A tryptophan lies among the helices of this site on a bacterial ferredoxin, flanked by an isoleucine and a tyrosine, with polar and charged side chains around them. A helical minibinder of 78 residues was varied against this surface. All structures and binding effects described here were inferred by computation, and none was observed experimentally.

Target sequence: MPHQQYQTSIDAAIHCAYECEHCADQCLGSMPECARLCRDCAQICWAIASFMSRGSRFIPNVVRACIDICEACAAECEQHDSPHCQNCAKACRQAVEEYRKIADIAAARA

Starting binder: SREARYQRAVAMGYEVLSGFVEKFAASAGMSFEEKEERYRAYKEMRSKLQAFEDDPGARDPDDVYDEFAAFGEKHLRN

This is the structural model for those sequences.
């Protein structure tokens, strides 16, 4: 069961995606750069969760993009004092920790 | 055997979680309120599965299977 194998990483991705959706919704109209980055991050985190759930051979390819996007989103959100921005940044940093483990395993097997 | 029934119930739990994940991935046009509702349901299902795995002797695996299947039917048919 691929989902079971990836459960910890999927949990982090789903949490990050949700927090980024909330943050994007709250930032709309007031902090447009934050909203755009959070929307990008949410969409890629929903996607990588589904790839991990199926055990896709393309997880390494997508997870590298996820790291870049989540780091950019976290850096933007950390500049703002709002709770939704701070929560999103923390979730993004936690998700990157999980994504890096997957990327490191893939690099070692290459 | 009880081990086989346990594994069947756990597999159903992960099938339901996988269904939520696919719904999230297919969520173009979904309102934030709908995403929030599905996220809360995902967390509830995740908690139910964890509780069963942490104490597998506390409940009949066939009853747990039925609960997980019913949870998926309730929350994933939309």
């Amino acid at each position: 069961m691929p989902h079971q194998q990836y459960q910890t990483s999927i949990d982090a991705a789903i949490h990050c995606a949700y927090e980024c959706e909330h943050c994007a919704d709250q930032c709309l109209g007031s902090m447009p750069e934050c909203a755009r980055l959070c929307r990008d991050c949410a969409q890629i985190c929903w996607a990588i969760a589904s790839f991990m759930s199926r055990g896709s051979r393309f997880i390494p390819n997508v997870v590298r993009a996820c790291i870049d996007i989540c780091e950019a989103c976290a850096a933007e959100c950390e500049q703002h004092d709002s709770p939704h921005c701070q929560n999103c940044a923390k979730a993004c940093r936690q998700a990157v920790e999980e994504y890096r483990k997957i990327a490191d395993i893939a690099a070692a097997r290459a | 055997s009880r081990e086989a029934r346990y594994q069947r119930a756990v597999a159903m739990g992960y099938e339901v979680l996988s269904g939520f994940v696919e719904k999230f991935a297919a969520s173009a046009g979904m309102s934030f309120e709908e995403k929030e509702e599905r996220y809360r349901a995902y967390k509830e299902m995740r908690s139910k599965l964890q509780a069963f795995e942490d104490d597998p002797g506390a409940r009949d695996p066939d009853d747990v299977y039925d609960e997980f299947a019913a949870f998926g039917e309730k929350h994933l048919r939309n």

Each step made several replacements in the template, the best binder up to that point, and was judged against it. Binder helices 1 and 2 faced the target.

## Step 1: E22K+E36V

In the binder, Glu22 formed a salt bridge with target Arg54, and Glu36 lay against target Tyr18 and hydrogen-bonded to it. The predicted effect was neutral, and the template stayed. Lys22 found no steady partner, while Val36 still touched the tyrosine. Neither polar link appeared essential.

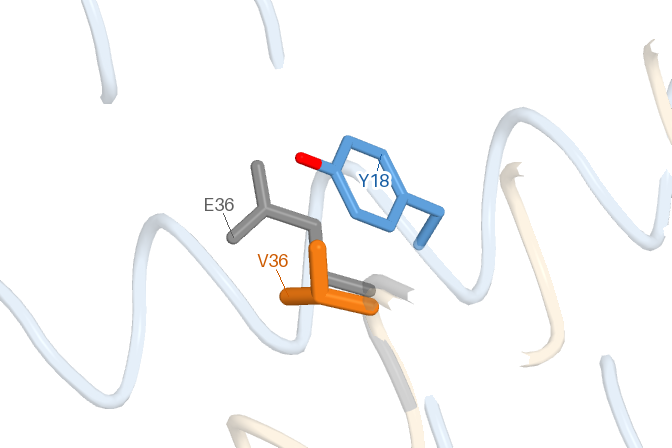
E36V beside target Tyr18, with the old side chain gray, the new one orange and the target blue. Dashes in these pictures mark polar contacts in a single prediction; some don't hold up in repeat predictions, and the text doesn't count them.

## Step 2: F24V+Y42A+R46P

Binder Phe24 rested on target Ile14 and Trp46. Binder Tyr42 hydrogen-bonded to target Gln7 and Asp11 and touched Ile14, while binder Arg46 met Gln7 and formed a salt bridge with Asp11. The variant ranked far lower and could not be placed reliably on the target. Losing two aromatic rings or putting proline into helix 2 could each have been responsible.

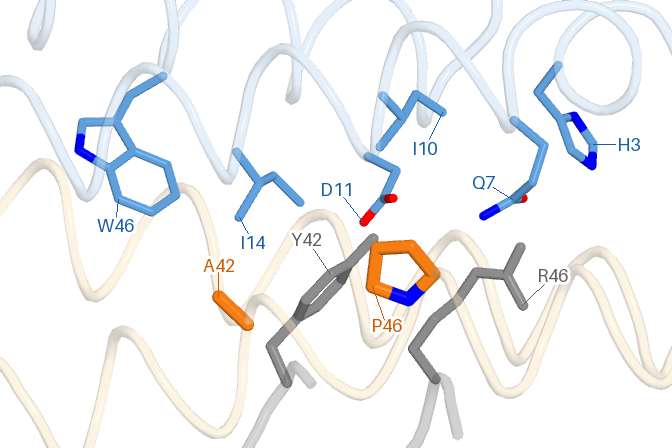
Y42A and R46P with target Gln7, Asp11 and Ile14.

## Step 3: Y14P+E22Y+E36I

Binder Tyr14 covered target Met1, His3, Gln4 and Gln7, while the two glutamates engaged target Arg54 and Tyr18. Predicted binding was much worse, with no dependable model of the complex. Since positions 22 and 36 had tolerated other changes, suspicion fell on the proline, which removed a broad contact and probably distorted helix 1.

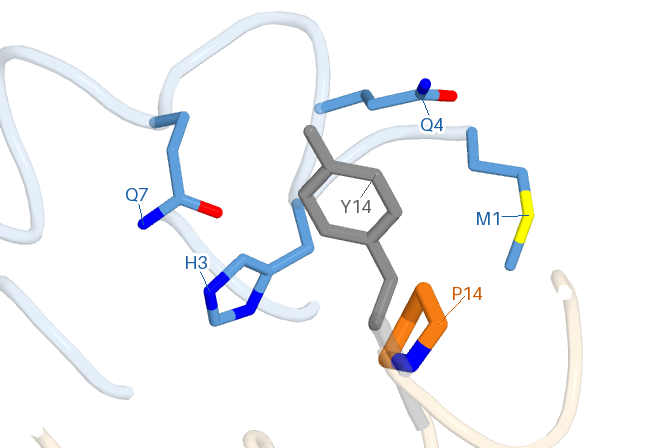
Y14P with target Met1, His3, Gln4 and Gln7.

## Step 4: E22D+F24L+F32Y

Binder Glu22 paired with target Arg54, Phe24 lay on target Ile14 and Trp46, and Phe32 on target Tyr18, Glu21 and His22. This combination ranked lower. Asp22 kept the salt bridge and added a hydrogen bond to target Ser50, but Leu24 reached only Trp46. Tyr32 hydrogen-bonded to Tyr18 and His22 while packing against His22 alone. The new polar links seemingly did not repay the lost packing.

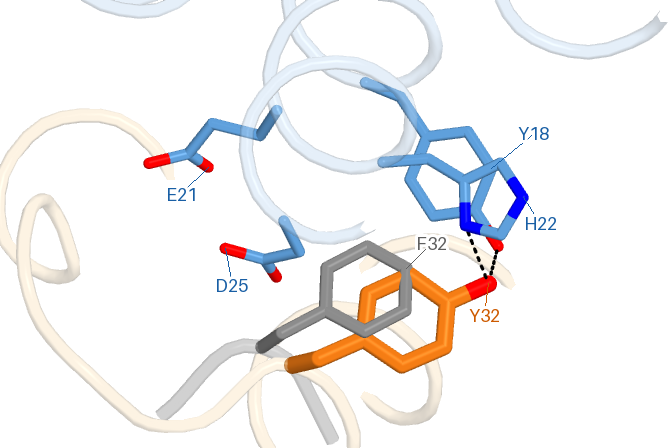
F32Y with target Tyr18, Glu21 and His22.

## Step 5: A25L+F32Y

Binder Ala25 only grazed target Trp46 and Ser50, and Phe32 sat against target Tyr18, Glu21 and His22. The predicted effect was negative. Leu25 reached target Trp46 and Ala47, and Tyr32 behaved as before. As in step 4, binder Leu17 left target His3 and binder Ser18 lost its hydrogen bond to target Ser53, suggesting that the shared tyrosine shifted the binder.

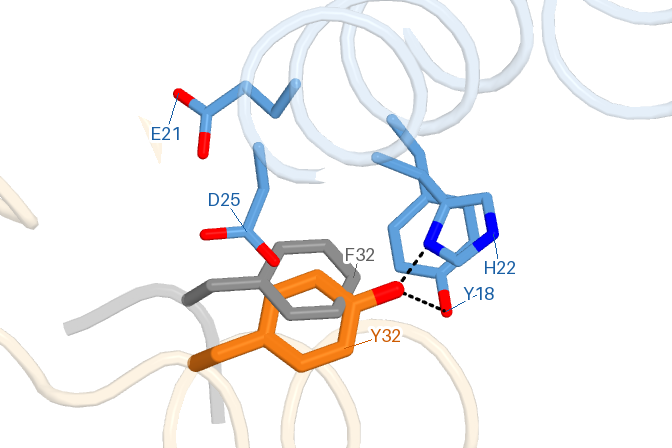
F32Y among target Tyr18, Glu21, His22 and Asp25.

## Step 6: Y14S+V21Q

Binder Tyr14 spanned the target's N-terminal residues, and Val21 nestled among target Ile14, Ala49, Ser50 and Ser53. The pair was predicted to be strongly deleterious, and no trustworthy pose emerged. Serine could hardly cover the same surface as tyrosine, and glutamine may have been too long for the valine's niche.

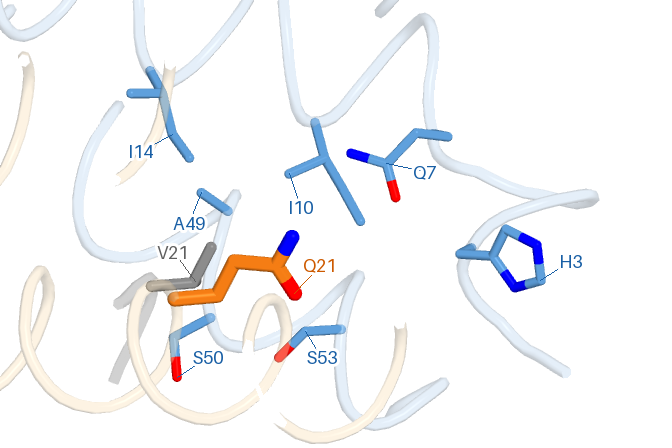
V21Q with target Ile14, Ala49, Ser50 and Ser53.

## Step 7: A11E+S18K+E36R

Binder Ala11 brushed target Met1, Ser18 touched target His3 and hydrogen-bonded to target Ser53, and Glu36 hydrogen-bonded to target Tyr18. The variant ranked higher and became the template. Glu11, Lys18 and Arg36 lay against Met1, His3 and Tyr18, respectively, without either hydrogen bond. Long side chains can supply packing through their carbon stems, but other contacts were lost too, so the interface did not clearly explain the gain.

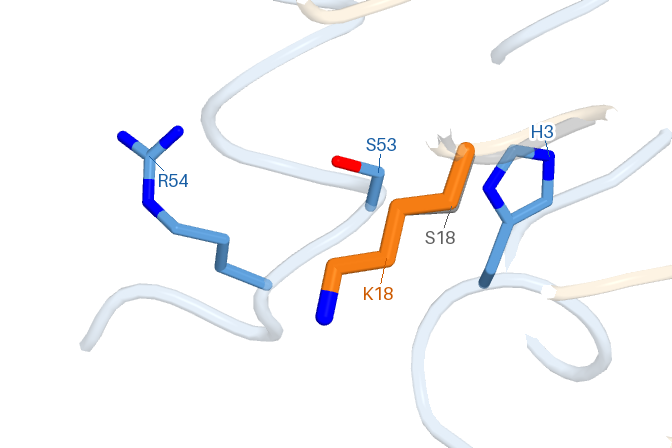
S18K with target His3, Ser53 and Arg54.

## Step 8: K18S+V21A+R36E

Binder Lys18 touched target His3, Arg36 touched target Tyr18, and Val21 met target Ile14, Ala49 and Ser50. The result was predicted to bind worse. The restored Ser18 and Glu36 recovered their hydrogen bonds, but Ala21 contacted only Ala49. An underfilled niche, the reversal of two replacements from step 7, or both could account for the decline.

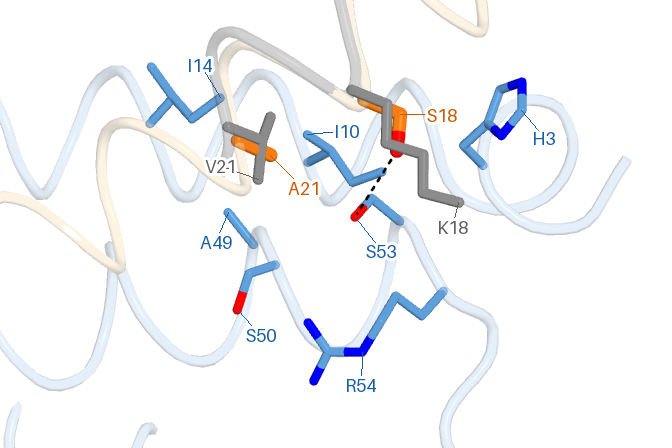
V21A and K18S with target His3, Ile14, Ala49, Ser50 and Ser53.

## Step 9: F24L+A25G+F32N

Binder Phe24 contacted target Ile14 and Trp46, Ala25 skimmed target Trp46 and Ser50, and Phe32 covered target Tyr18, Glu21, His22 and Asp25. The ranking fell. Leu24 kept both partners this time and Gly25 still skimmed Trp46, but Asn32 exchanged all the ring's packing for a hydrogen bond to Asp25. That exchange was a likely cost, and glycine may also have weakened the helix.

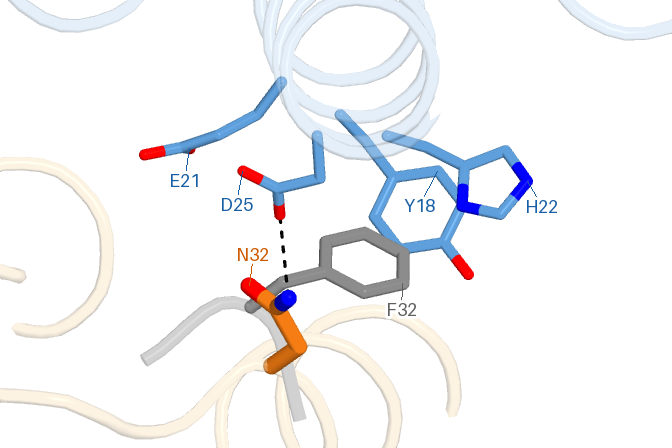
F32N with target Tyr18, Glu21, His22 and Asp25.

## Step 10: V21A+A25I+K35Y

Binder Val21 sat against target Ile14, Ala49 and Ser50, Ala25 lay just beside target Trp46, and Lys35 formed a salt bridge with target Glu21. The predicted effect was strongly negative. Tyr35 reached target Tyr18, Glu21 and Trp46, hydrogen-bonding to the last, but could not replace the charge pair. Ile25 added little, and both Ala21 and binder Phe24 lost target Ile14, which probably loosened the hydrophobic center.

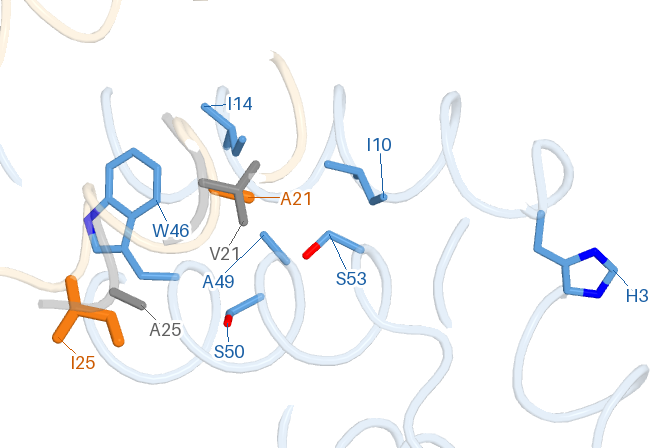
V21A and A25I with target Ile14, Trp46, Ala49 and Ser50.

## Step 11: G19E+Y65L

Neither Gly19 in binder helix 1 nor Tyr65 in helix 3 had a steady partner on the target. The variant ranked about level with the template, which was kept. The new residues also stayed out of the interface, consistent with the neutral prediction.

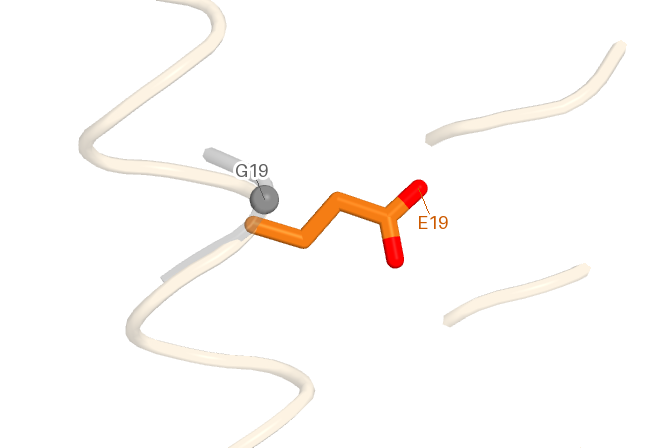
G19E, with no target residue near enough to draw.

## Step 12: E15L+A25K

Binder Glu15 made only glancing contact with target Met1, as did Ala25 with target Trp46 and Ser50. This variant was predicted to bind far worse. Leu15 had no lasting contact, while Lys25 pressed against Ser50 and brought its positive charge close to target Arg54. Repulsion was a plausible cause, though the loss of Glu15 may have contributed.

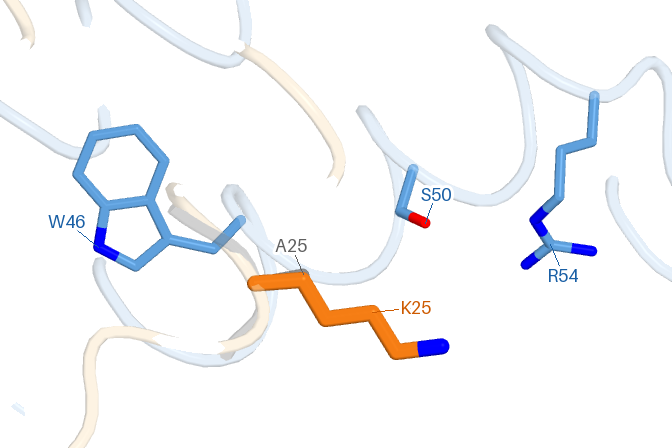
A25K with target Trp46, Ser50 and Arg54.

## Step 13: A4R+G19E+V21T

Binder Ala4 and Gly19 were clear of the target, whereas Val21 touched target Ile14, Ala49 and Ser50. The set was predicted to be beneficial and was carried forward. Arg4 and Glu19 made no steady contact. Thr21 gave up Ile14 but lay against Ala49, Ser50 and Ser53, hydrogen-bonding to Ser53. Threonine has valine's shape with a hydroxyl suited to this serine-lined niche, making it the likeliest contributor, although it was not tested alone.

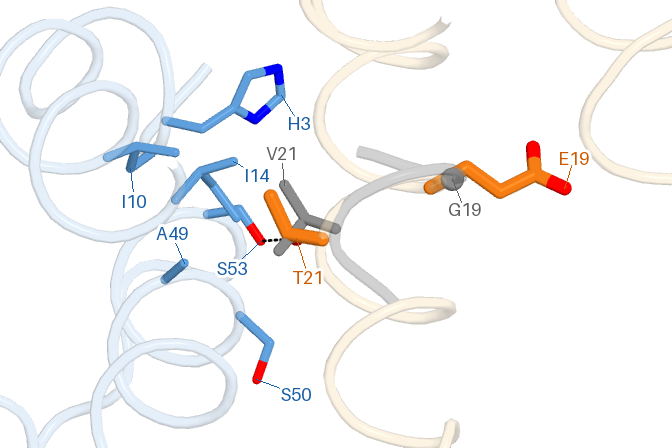
V21T and G19E with target Ile14, Ala49, Ser50 and Ser53.

## Step 14: T21H+Y42R

Binder Thr21 hydrogen-bonded to target Ser53, and Tyr42 linked target Gln7, Asp11 and Ile14. The ranking dropped steeply, and the binder's placement became uncertain. Histidine was probably too bulky for the niche, and a flexible arginine may not have reproduced the tyrosine's ring and hydroxyl.

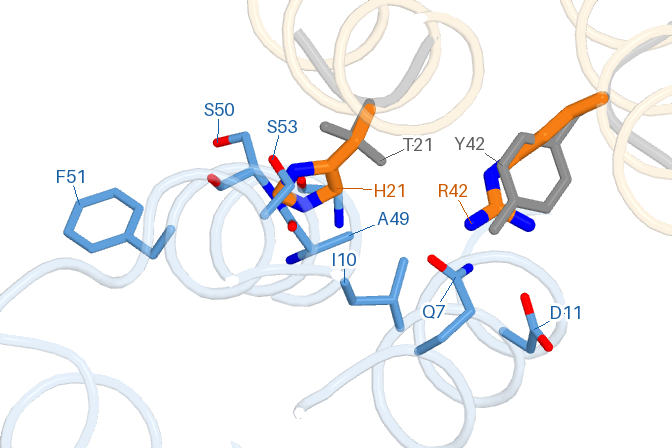
T21H and Y42R laid onto the template's pose, with target Gln7, Asp11, Ala49, Ser50 and Ser53.

## Step 15: E11L+E15A+F24W

Binder Glu11 and Glu15 lightly touched the target's N-terminus, and Phe24 bridged target Ile14 and Trp46. Much weaker binding was predicted. Leu11 settled against target Met1 and Ala15 stayed marginal. Binder Trp24 contacted only Trp46, while Thr21 moved toward Ile14 and lost its hydrogen bond to target Ser53. The larger ring may have displaced helix 1, though two negative charges were also removed.

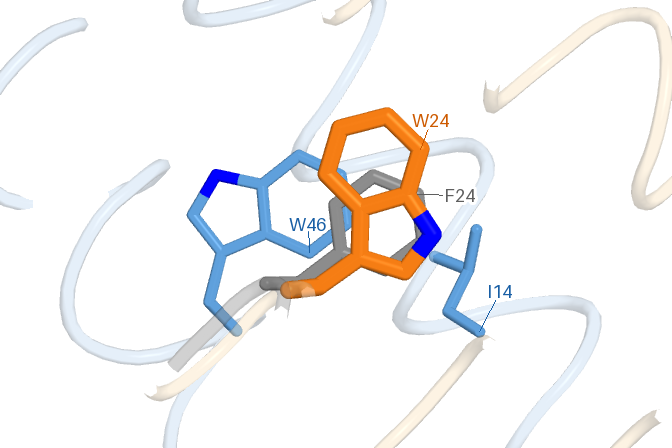
F24W with target Ile14 and Trp46.

## Step 16: E15N+Y39I

Binder Glu15 brushed target Met1 and His3, while Tyr39 lay across target Ile14, His15 and Tyr18 and hydrogen-bonded to His15. The pair ranked far lower. Asn15 remained peripheral, and Ile39 touched target Tyr18 and Trp46 but neither Ile14 nor His15. The shorter, branched side chain apparently lacked the tyrosine's reach.

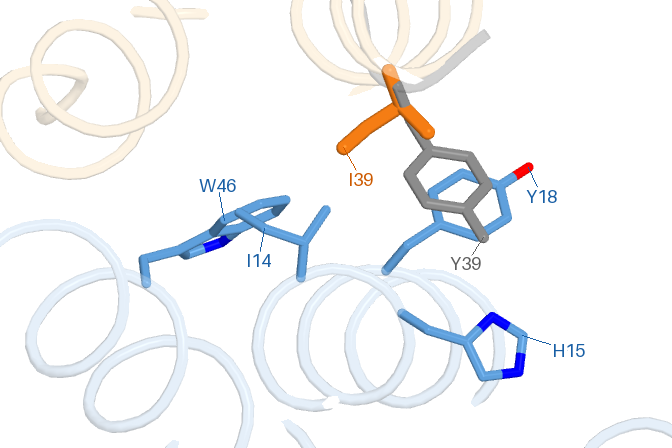
Y39I with target Ile14, His15, Tyr18 and Trp46.

## Step 17: E11D+E15Q+Y39H

The two binder glutamates sat at the fringe near target Met1, and Tyr39 again spanned target Ile14, His15 and Tyr18. The prediction was for worse binding. Binder Asp11 and Gln15 stayed at the fringe, His39 retained only Tyr18, and Thr21 lost its hydrogen bond to target Ser53. A smaller ring seemed insufficient, but both Tyr39 variants also replaced Glu15, so the effects could not be separated.

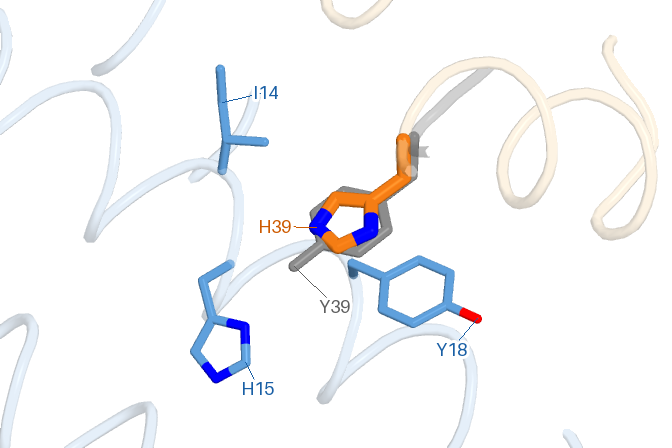
Y39H with target Ile14, His15 and Tyr18.

## Step 18: F24I+F32Y+R46Y

Binder Phe24 rested on target Ile14 and Trp46, Phe32 on target Tyr18, Glu21 and His22, and Arg46 paired with target Asp11. The combination was predicted to be highly deleterious and gave no credible complex. It removed a salt bridge and altered both phenylalanines, so the damage may have been cumulative.

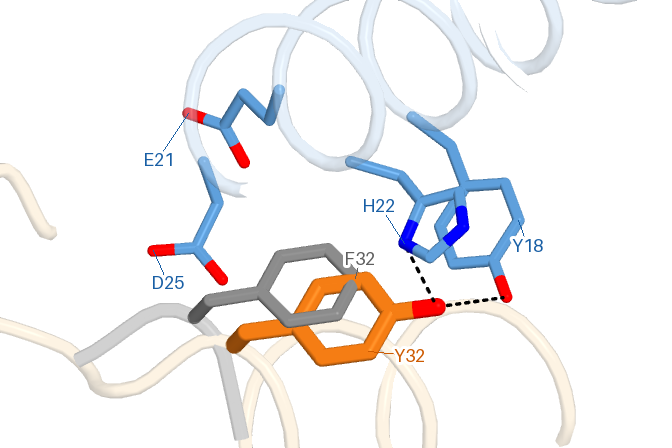
F32Y near target Tyr18, Glu21 and His22.

## Step 19: R38L+G72A

Arg38 in binder helix 2 and Gly72 in helix 3 had no lasting contact with the target. The predicted effect was positive, and both replacements were kept. Leu38 and Ala72 made no steady contact either, so the interface offered no explanation. Alanine favors helices more than glycine does, and a steadier fold was one possibility.

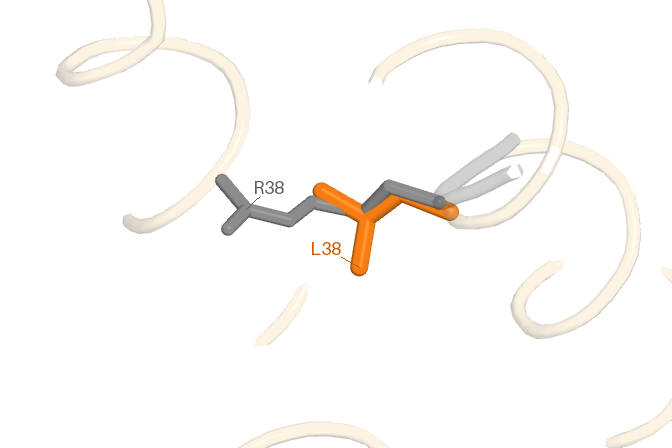
R38L, with no target residue within drawing range.

## Final design

The best design came from step 19 and carried A4R+A11E+S18K+G19E+V21T+E36R+R38L+G72A. It ranked far higher than the starting binder, and its interface was predicted with confidence.

Final binder: SRERRYQRAVEMGYEVLKEFTEKFAASAGMSFEEKRELYRAYKEMRSKLQAFEDDPGARDPDDVYDEFAAFAEKHLRN

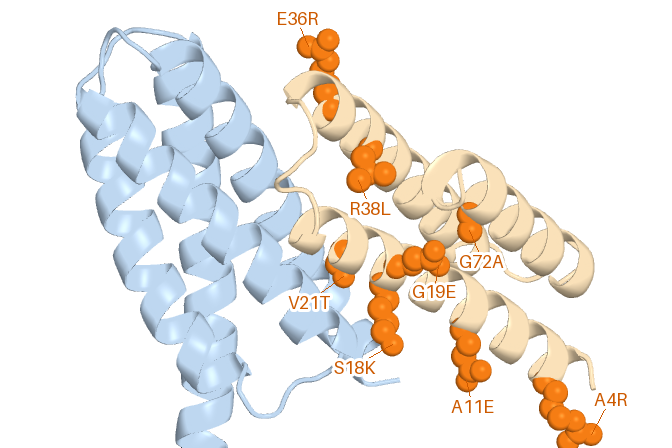
The final complex, with the target pale blue, the binder pale orange and the side chains that differ from the start as orange spheres.

## What the target wants

The predictions favored keeping the binder's aromatic framework: Phe24 on target Ile14 and Trp46, Phe32 on target Tyr18, Glu21 and His22, Tyr39 across target Ile14, His15 and Tyr18, and Tyr14 along the target's N-terminal helix. Binder Tyr42 and Arg46 supplied polar partners for target Gln7 and Asp11, and Lys35 complemented target Glu21. Every variant altering one of these ranked lower, though always with other replacements present.

Binder position 21 appeared to need a small branched side chain, preferably threonine for its hydrogen bond to target Ser53. Alanine was best left at 25. Long, charged side chains were accommodated at edge positions 11, 18 and 36, and the salt bridge from binder Glu22 to target Arg54 seemed optional.

The predictions argued against proline in the contacting helices, bulky residues at 21 or 25, a positive charge at 25 near target Arg54, and trading aromatic packing for extra hydrogen bonds.